# Side-chain swaps in a minibinder against a bacterial glycosyltransferase

The starting design is a 70-residue minibinder with one strand and three helices, modelled against a glycosyltransferase sequence from Gammaproteobacteria.

Target: MLYVSICIPTKNRSNYVKETVESILNDDVDKSEYEIVISDNSDNSDTENYAKELIMMGYNIVYYKNPEKGFYNSIKVLTLANGLFLKLQNDYSKFRCGGFRRLVDVVKLEIDEQPQIFFRTDLLESGIKRRHHR

Starting design: MYNYDDGFVFRKDINNPESIIDALYLALKNGEGGSDAEDFEEFIKENGEKEFEELMKKLYEELKKVIKKR

The two are predicted to dock like this:
């Protein structure tokens, strides 16, 4: 089951995207359980070419070259996602080692409860807990 | 520049659209959502939070159409 979509809006930051994506891939989560969605406002093909490499490696990648620039790119990336749970992911941030695996594990536990999950990824270091923040 | 990610995960569930709007608003307000966190702050500075909320509700209706087609 496609549990999680990691949604990355980006512009001209292919090096950052690579590091962000590597922090996801390095946890060795089953490829069928997640996807990475990239909505790209870049002026060059560097991020597009990286996404093509990931697809050739067998990862579930949704790549969109978005002609609609600016702030709305963060909204567009969410509209492209197919996973049960969505995370808006900054292209300048990365998961701690094991952080993405713990996120997927939490999502799997919460699927039977059918909640609107909201939790902070930094809480994965102290244990996996269901949270809401207002 | 790199930080360890601090973010929110929400269910893509068309039966509770308000929770998606709340999660998205909170994520964008906290600078989540990519390279353009300054664009969110600039939008608020020029337009105000009320205009942002109205825009988000409009864009949510578009998102709801995409989800509903499943």
């Amino acid at each position: 089951m496609l549990y999680v979509s990691i949604c990355i809006p980006t512009k001209n930051r292919s090096n950052y995207v690579k590091e962000t994506v590597e922090s996801i891939l390095n946890d060795d989560v089953d490829k069928s359980e997640y996807e990475i969605v990239i909505s790209d406002n870049s002026d060059n093909s560097d991020t597009e070419n990286y996404a093509k490499e990931l697809i050739m490696m067998g990862y579930n990648i949704v790549y969109y070259k978005n002609p609609e620039k600016g702030f709305y790119n963060s909204i567009k990336v969410l509209t492209l996602a197919n996973g049960l749970f969505l995370k808006l992911q900054n292209d300048y941030s990365k998961f701690r080692c094991g952080g993405f695996r713990r996120l997927v594990d939490v999502v799997k536990l919460e699927i039977d409860e059918q909640p609107q999950i909201f939790f902070r990824t930094d809480l994965l270091e102290s244990g996996i807990k269901r949270r809401h923040h207002r | 520049m790199y930080n360890y990610d601090d973010g929110f995960v929400f269910r893509k569930d068309i039966n509770n659209p308000e929770s998606i709007i709340d999660a998205l608003y909170l994520a964008l307000k906290n600078g989540e959502g990519g390279s353009d966190a300054e664009d969110f702050e600039e939008f608020i500075k020029e337009n105000g939070e009320k205009e942002f909320e109205e825009l988000m509700k409009k864009l949510y209706e578009e998102l709801k159409k995409v989800i509903k087609k499943r």

The binder's strand pairs with target L86 through the backbone of F10, while its N-terminal loop lies across target Y92, S93 and R96. Its helices cover a largely hydrophobic patch formed by target F71, Y72, I75 and T79.

All structures and binding effects described here come from computation, not from experiment. Swaps are always in the binder, and each design is compared with the parent sequence, the best one up to that point.

## F8V and S19D

The design carrying F8V and S19D outperforms the starting sequence in silico. In the strand, the F8 ring rests on target F118 and H133, whereas valine only grazes its neighbours. In the first helix, aspartate gives up the serine's hydrogen bond to target Q116.

These losses do not explain the gain. Valine's preference for strands may contribute, as may a new backbone hydrogen bond from binder E32 to target N90. Both swaps enter the parent sequence.

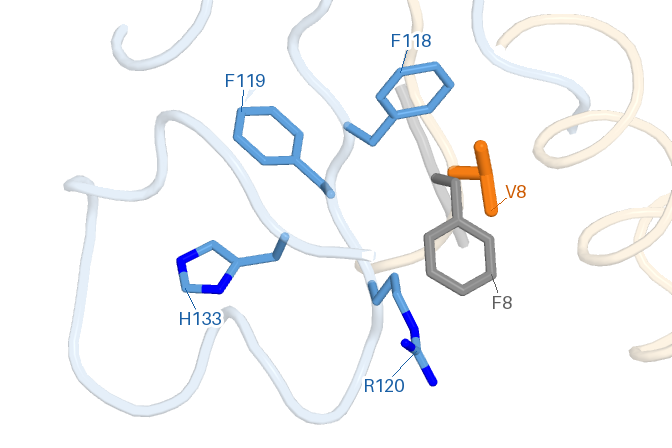
F8V near target F118, F119, R120 and H133, with the old side chain in gray, the new one in orange and target residues in blue. Throughout, dashed lines are the polar contacts of just the one model drawn; the text counts only contacts that most of the models share.

## Y2K, N3E and R11I

Together, Y2K, N3E and R11I are predicted to impair binding, and the complex has no reliable model. In the parent, Y2 lies against target Y92 and N3 against target R96. Strand residue R11 covers target L84, F85 and P115 and hydrogen-bonds to the backbone of target I111. Any of these could matter, and all three original residues stay.

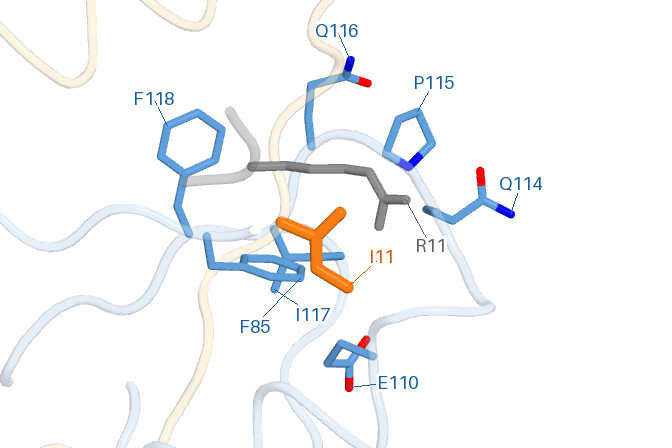
R11I, with the variant overlaid on the earlier pose, near target F85, P115, Q116 and I117.

## F10P

With F10P alone, the binder underperforms in silico. F10 contacts target L78 and L86 and pairs with the L86 backbone. Proline lacks both the aromatic ring and the amide hydrogen used in strand pairing, which probably explains the setback. The pose shifts, leaving P10 against target F118, and the swap is dropped.

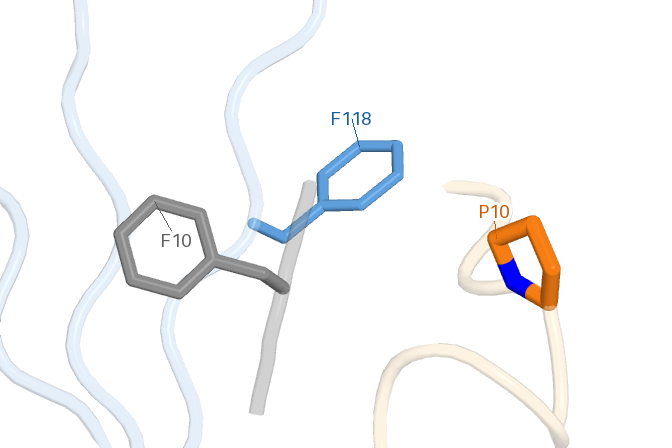
F10P beside target F118, with the old binder overlaid on the new pose.

## L24F, E32G and D39Y

Combining L24F, E32G and D39Y is predicted to impair binding. In the first helix, the larger F24 meets target I75 instead of L78. Loop residue G32 still hydrogen-bonds to target N90, and Y39 touches target G70 and F71 as aspartate does. Binder F43 and M56 lose their hold on target F71 and I75, so the added bulk may disturb helix packing. None is kept.

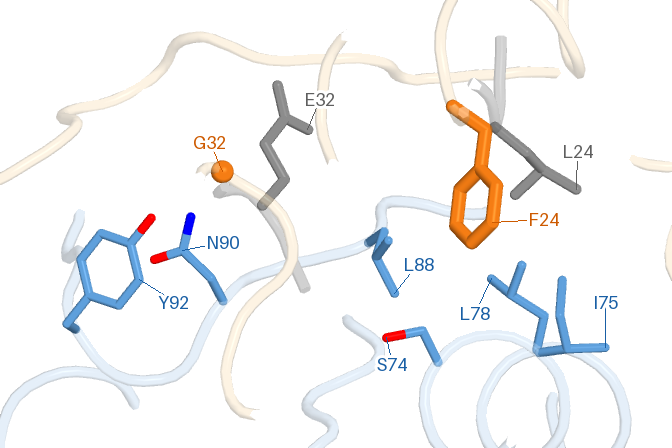
E32G and L24F among target I75, L78, L88 and N90.

## Y2D, F10I and G33Y

The set Y2D, F10I and G33Y underperforms in silico and yields no dependable pose. It removes the aromatic rings that meet target Y92 and L86. It also puts a bulky side chain on a loop glycine whose backbone bonds to target S74. The individual effects cannot be separated, and the parent stands.

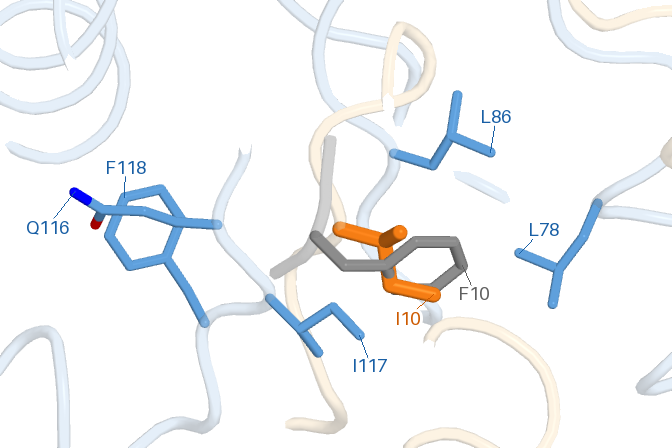
F10I near target L78, L86 and F118.

## E32Y, M56F and L59I

Predicted binding is impaired by E32Y, M56F and L59I together. Y32 leans on target N90 but loses the backbone pairing with it. In the third helix, F56 and I59 both retain target I75, and I59 adds target Y72. Binder N3 and F43 meanwhile lose target R96 and F71. The contacts point to no single cause, and the set is discarded.

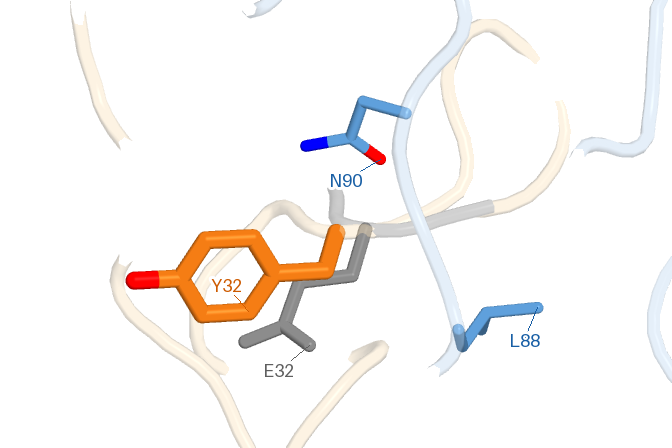
E32Y beside target L88 and N90.

## R11V, E32V and R70L

A design with R11V, E32V and R70L underperforms by a wide margin in silico, with no trustworthy placement on the target. R70 has no stable target contact in the parent, so the other swaps are likelier causes. Valine cannot match arginine's reach to target I111, and its branching may strain the loop beside target N90. The parent is retained.

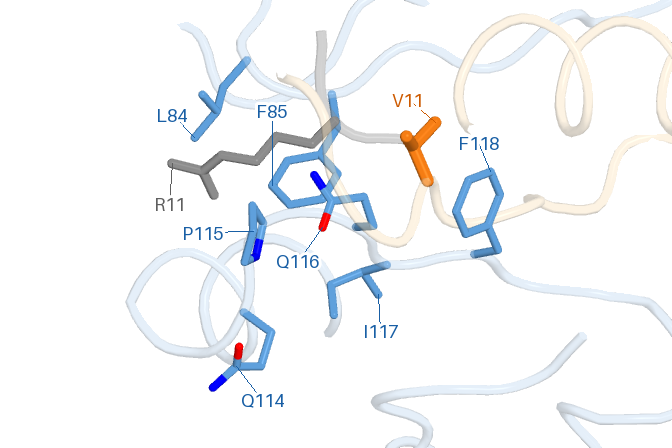
R11V, with the variant superposed on the earlier pose, near target L84, F85 and P115.

## L24A, A27S and D36K

Introducing L24A, A27S and D36K is predicted to impair binding. Alanine largely gives up the leucine's contact with target L78, while position 27 only brushes target L88 with either residue. In the second helix, D36 touches target F71 and hydrogen-bonds to target S74, but lysine finds no lasting partner. The losses at 24 and 36 are plausible causes, and the design is set aside.

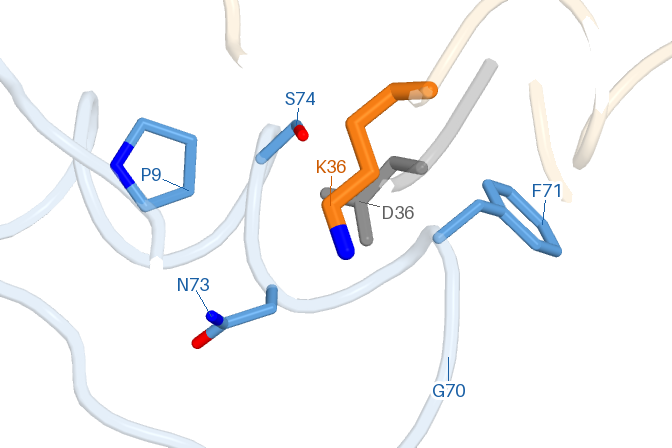
D36K near target P9, F71 and S74.

## R11I

On its own, R11I underperforms the parent in silico. Isoleucine keeps target F85 and P115 and adds target Q116 and I117, but it loses target L84 and the hydrogen bond to target I111. This site appears to suit arginine's long chain and polar tip better than compact hydrophobic packing. R11 stays.

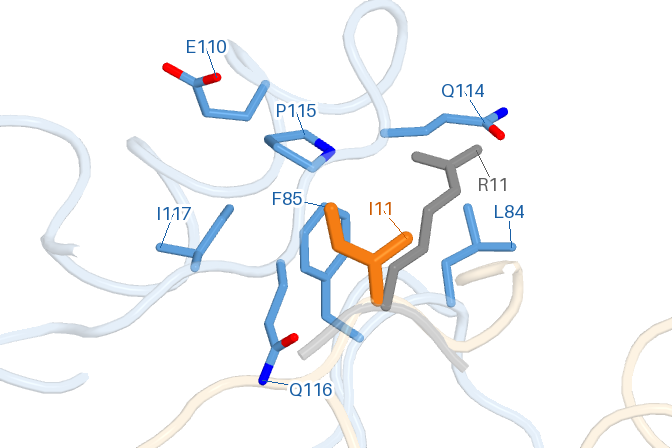
R11I among target L84, F85, P115, Q116 and I117.

## Y2H, R11H and N16V

Jointly, Y2H, R11H and N16V are predicted to impair binding severely, leaving the pose uncertain. Histidine offers less surface than tyrosine to target Y92 and less reach than arginine toward target I111. Loop residue N16 has no steady partner to lose, so the histidines are the stronger suspects. Nothing is carried forward.

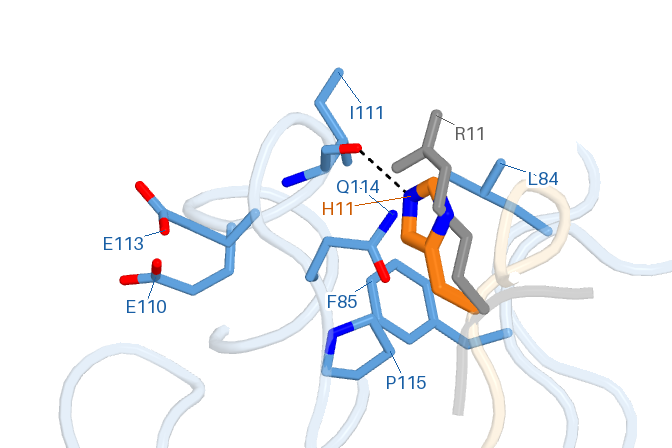
R11H near target L84, F85, I111 and P115.

## N16V, E32Q and F43L

With N16V, E32Q and F43L, the design performs about level with the parent in silico. V16 gains a contact with target I117, Q32 loses the backbone pairing with target N90, and L43 no longer reaches target F71. The gain and losses may cancel, or these contacts may count for little. The parent is unchanged.

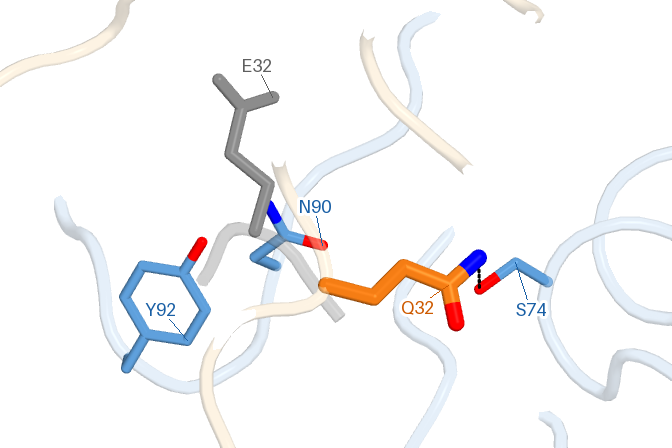
E32Q near target S74, N90 and Y92, with the old binder overlaid on the new pose.

## K12R

The single swap K12R is predicted to improve binding greatly. Just beyond the strand, K12 hydrogen-bonds to the backbone of target A81 and pairs with target L84. Arginine preserves both, adds a bond to the backbone of target G83, and rests on target L84 instead of L86.

Its broad guanidinium group can serve several carbonyls at once, which probably suits this target loop. Binder L59 also moves from target I75 to L78, and binder L63 gains target L86. R12 joins the parent sequence.

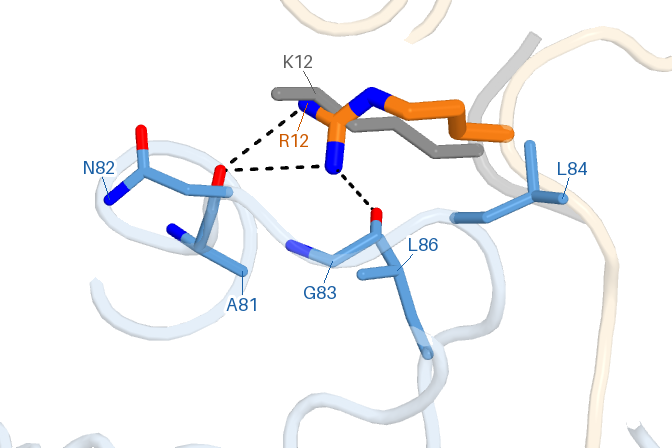
K12R beside target A81, N82, G83, L84 and L86.

## D6Q, L28F and G31R

The combination of D6Q, L28F and G31R outperforms the parent in silico. Q6 forfeits a salt bridge with target R120 but removes a negative charge close to target D122. In the first helix, F28 extends the leucine's contact with target F71 to S74 and L88. Loop residue R31 trades glycine's backbone bond to target Y92 for bonds to the backbone of target L88 and Q89, and lies against L88 and N90.

Fuller coverage around target L88 may account for the gain, though no swap is isolated. All three are adopted.

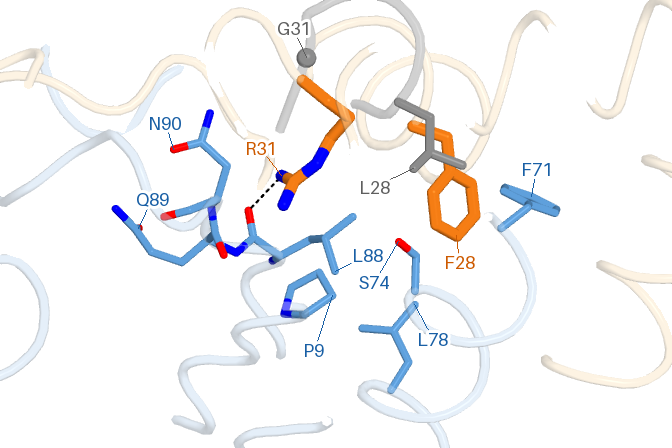
L28F and G31R among target F71, S74, L88, Q89 and N90.

## Y2F, D22E and S35G

Making Y2F, D22E and S35G together is predicted to impair binding. F2 loses the backbone pairing with target Y92 and K94, which passes to binder N3, and takes over target Y16 and E19 from binder M1. Position 22 has little contact either way. At the start of the second helix, glycine loses the serine's hydrogen bonds to target K11 and D91. The set is not kept.

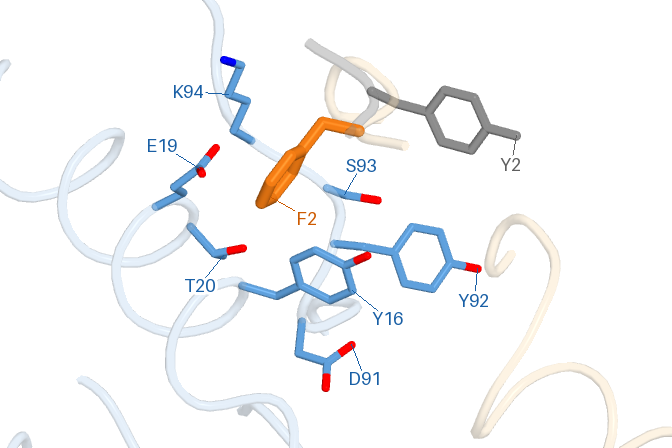
Y2F near target Y16, E19, Y92, S93 and K94.

## M1G, R11T and S35D

The parent outperforms a design with M1G, R11T and S35D in silico. Glycine abandons the methionine's broad contact around target Y16 and Y92, and binder Y2 and Y4 lose their backbone pairing. T11 bonds to the backbone of target L84 instead of I111. D35 loses the serine's hydrogen bonds, possibly through repulsion by target D91. Each could contribute, and all are dropped.

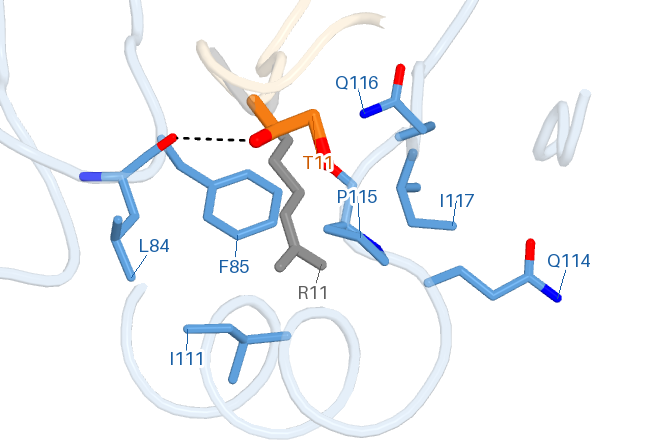
R11T among target L84, F85, I111, P115 and Q116.

## S35G

By itself, S35G is predicted to impair binding. Serine hydrogen-bonds to target D91 and the backbone of target K11 and touches target R13, whereas glycine makes only glancing contacts. Binder Y2 and Y4 also lose their pairing with target K94. The small hydroxyl side chain seems to anchor this region, and S35 remains.

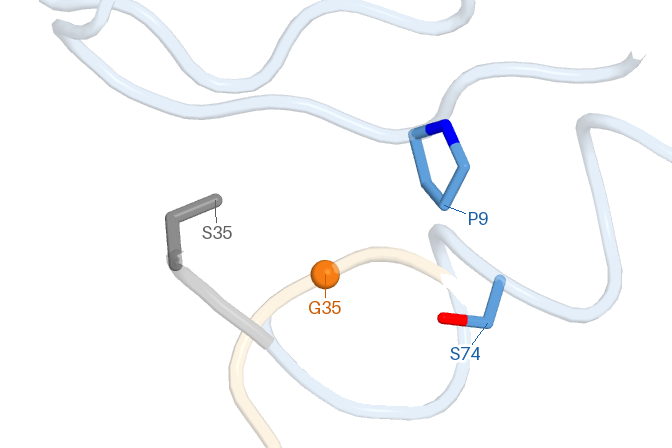
S35G near target P9 and S74, with the old binder superposed on the new pose.

## Q6F

The Q6F design underperforms in silico. Glutamine has no persistent target contact, while phenylalanine meets target L103, F118 and R120 and pairs with the R120 backbone. However, binder Y2, Y4 and R31 lose interactions with target Y92, R96 and L88, respectively. Seating the ring may pull the N-terminal loop out of place. Q6 is retained.

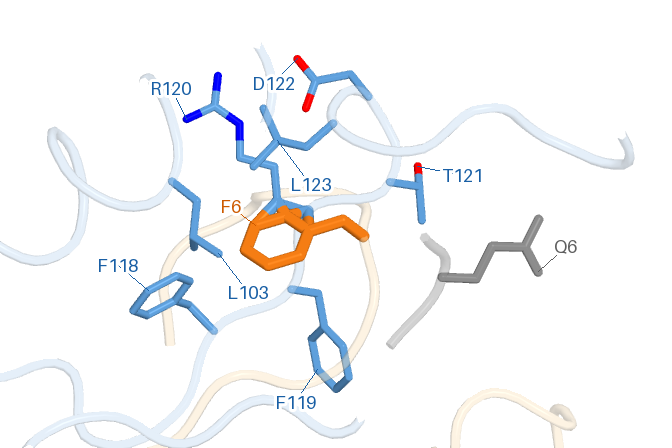
Q6F near target L103, F118 and R120, with the old binder overlaid on the new pose.

## D19L, A27S and D36L

As a group, D19L, A27S and D36L are predicted to improve binding. Position 19 remains marginal, near target I117, while S27 now rests on target L88. L36 exchanges the aspartate's hydrogen bond to target S74 for packing against target P9, L88, Q89 and N90, plus a backbone bond to N90. Binder R11 also gains backbone pairing with target I117.

Burying leucine in place of a charge is a plausible source of the gain, although its effect is not isolated. A27S also appears in an underperforming design, so its own value is unclear. All three are carried forward.

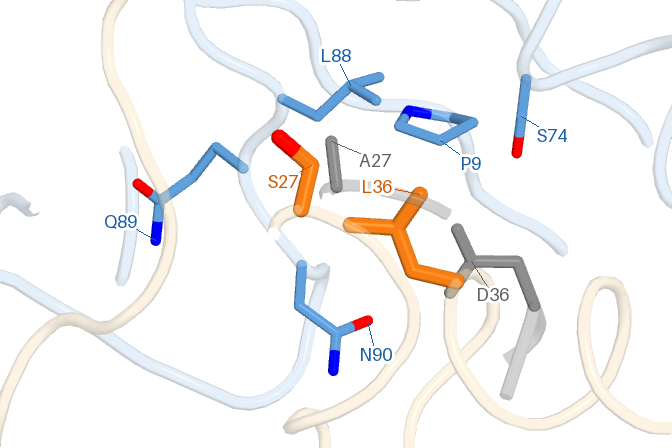
D36L and A27S among target P9, S74, L88, Q89 and N90.

## The final design

The best design overall carries D6Q, F8V, K12R, S19L, A27S, L28F, G31R and D36L relative to the start. It far outperforms the starting design in silico, and its interface is predicted with confidence.

Final design: MYNYDQGVVFRRDINNPELIIDALYLSFKNREGGSLAEDFEEFIKENGEKEFEELMKKLYEELKKVIKKR

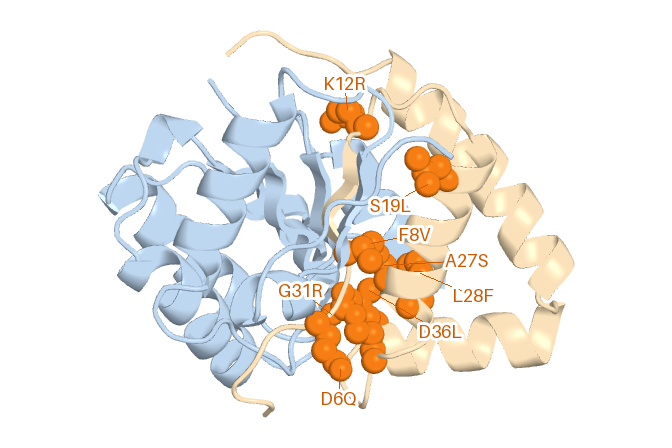
The final complex, with the target in pale blue, the binder in pale orange and the side chains that differ from the start as orange spheres.

## What the target wants from a binder

The predictions favor a binder strand that pairs with target L86 on one side and target I117 and F119 on the other, with phenylalanine at 10 and arginine at 11. Arginine at 12, bonding to the backbone of target A81 and G83, gives the clearest single gain.

Around target L88 and N90, the favored designs carry F28, R31 and L36, although each arrives with other swaps. Position 35 suits serine, which bonds to target K11 and D91. Hydrophobic helix residues cover target F71, I75 and L78, while binder M1 and Y2 hold the N-terminus against target Y92 to K94.

The predictions disfavor proline at 10, isoleucine at 11, glycine at 35 and phenylalanine at 6. Every design that replaces Y2 or R11 also underperforms, though mostly with several swaps at once. Added hydrophobic contact does not reliably help, particularly when it costs hydrogen bonds to the target's backbone.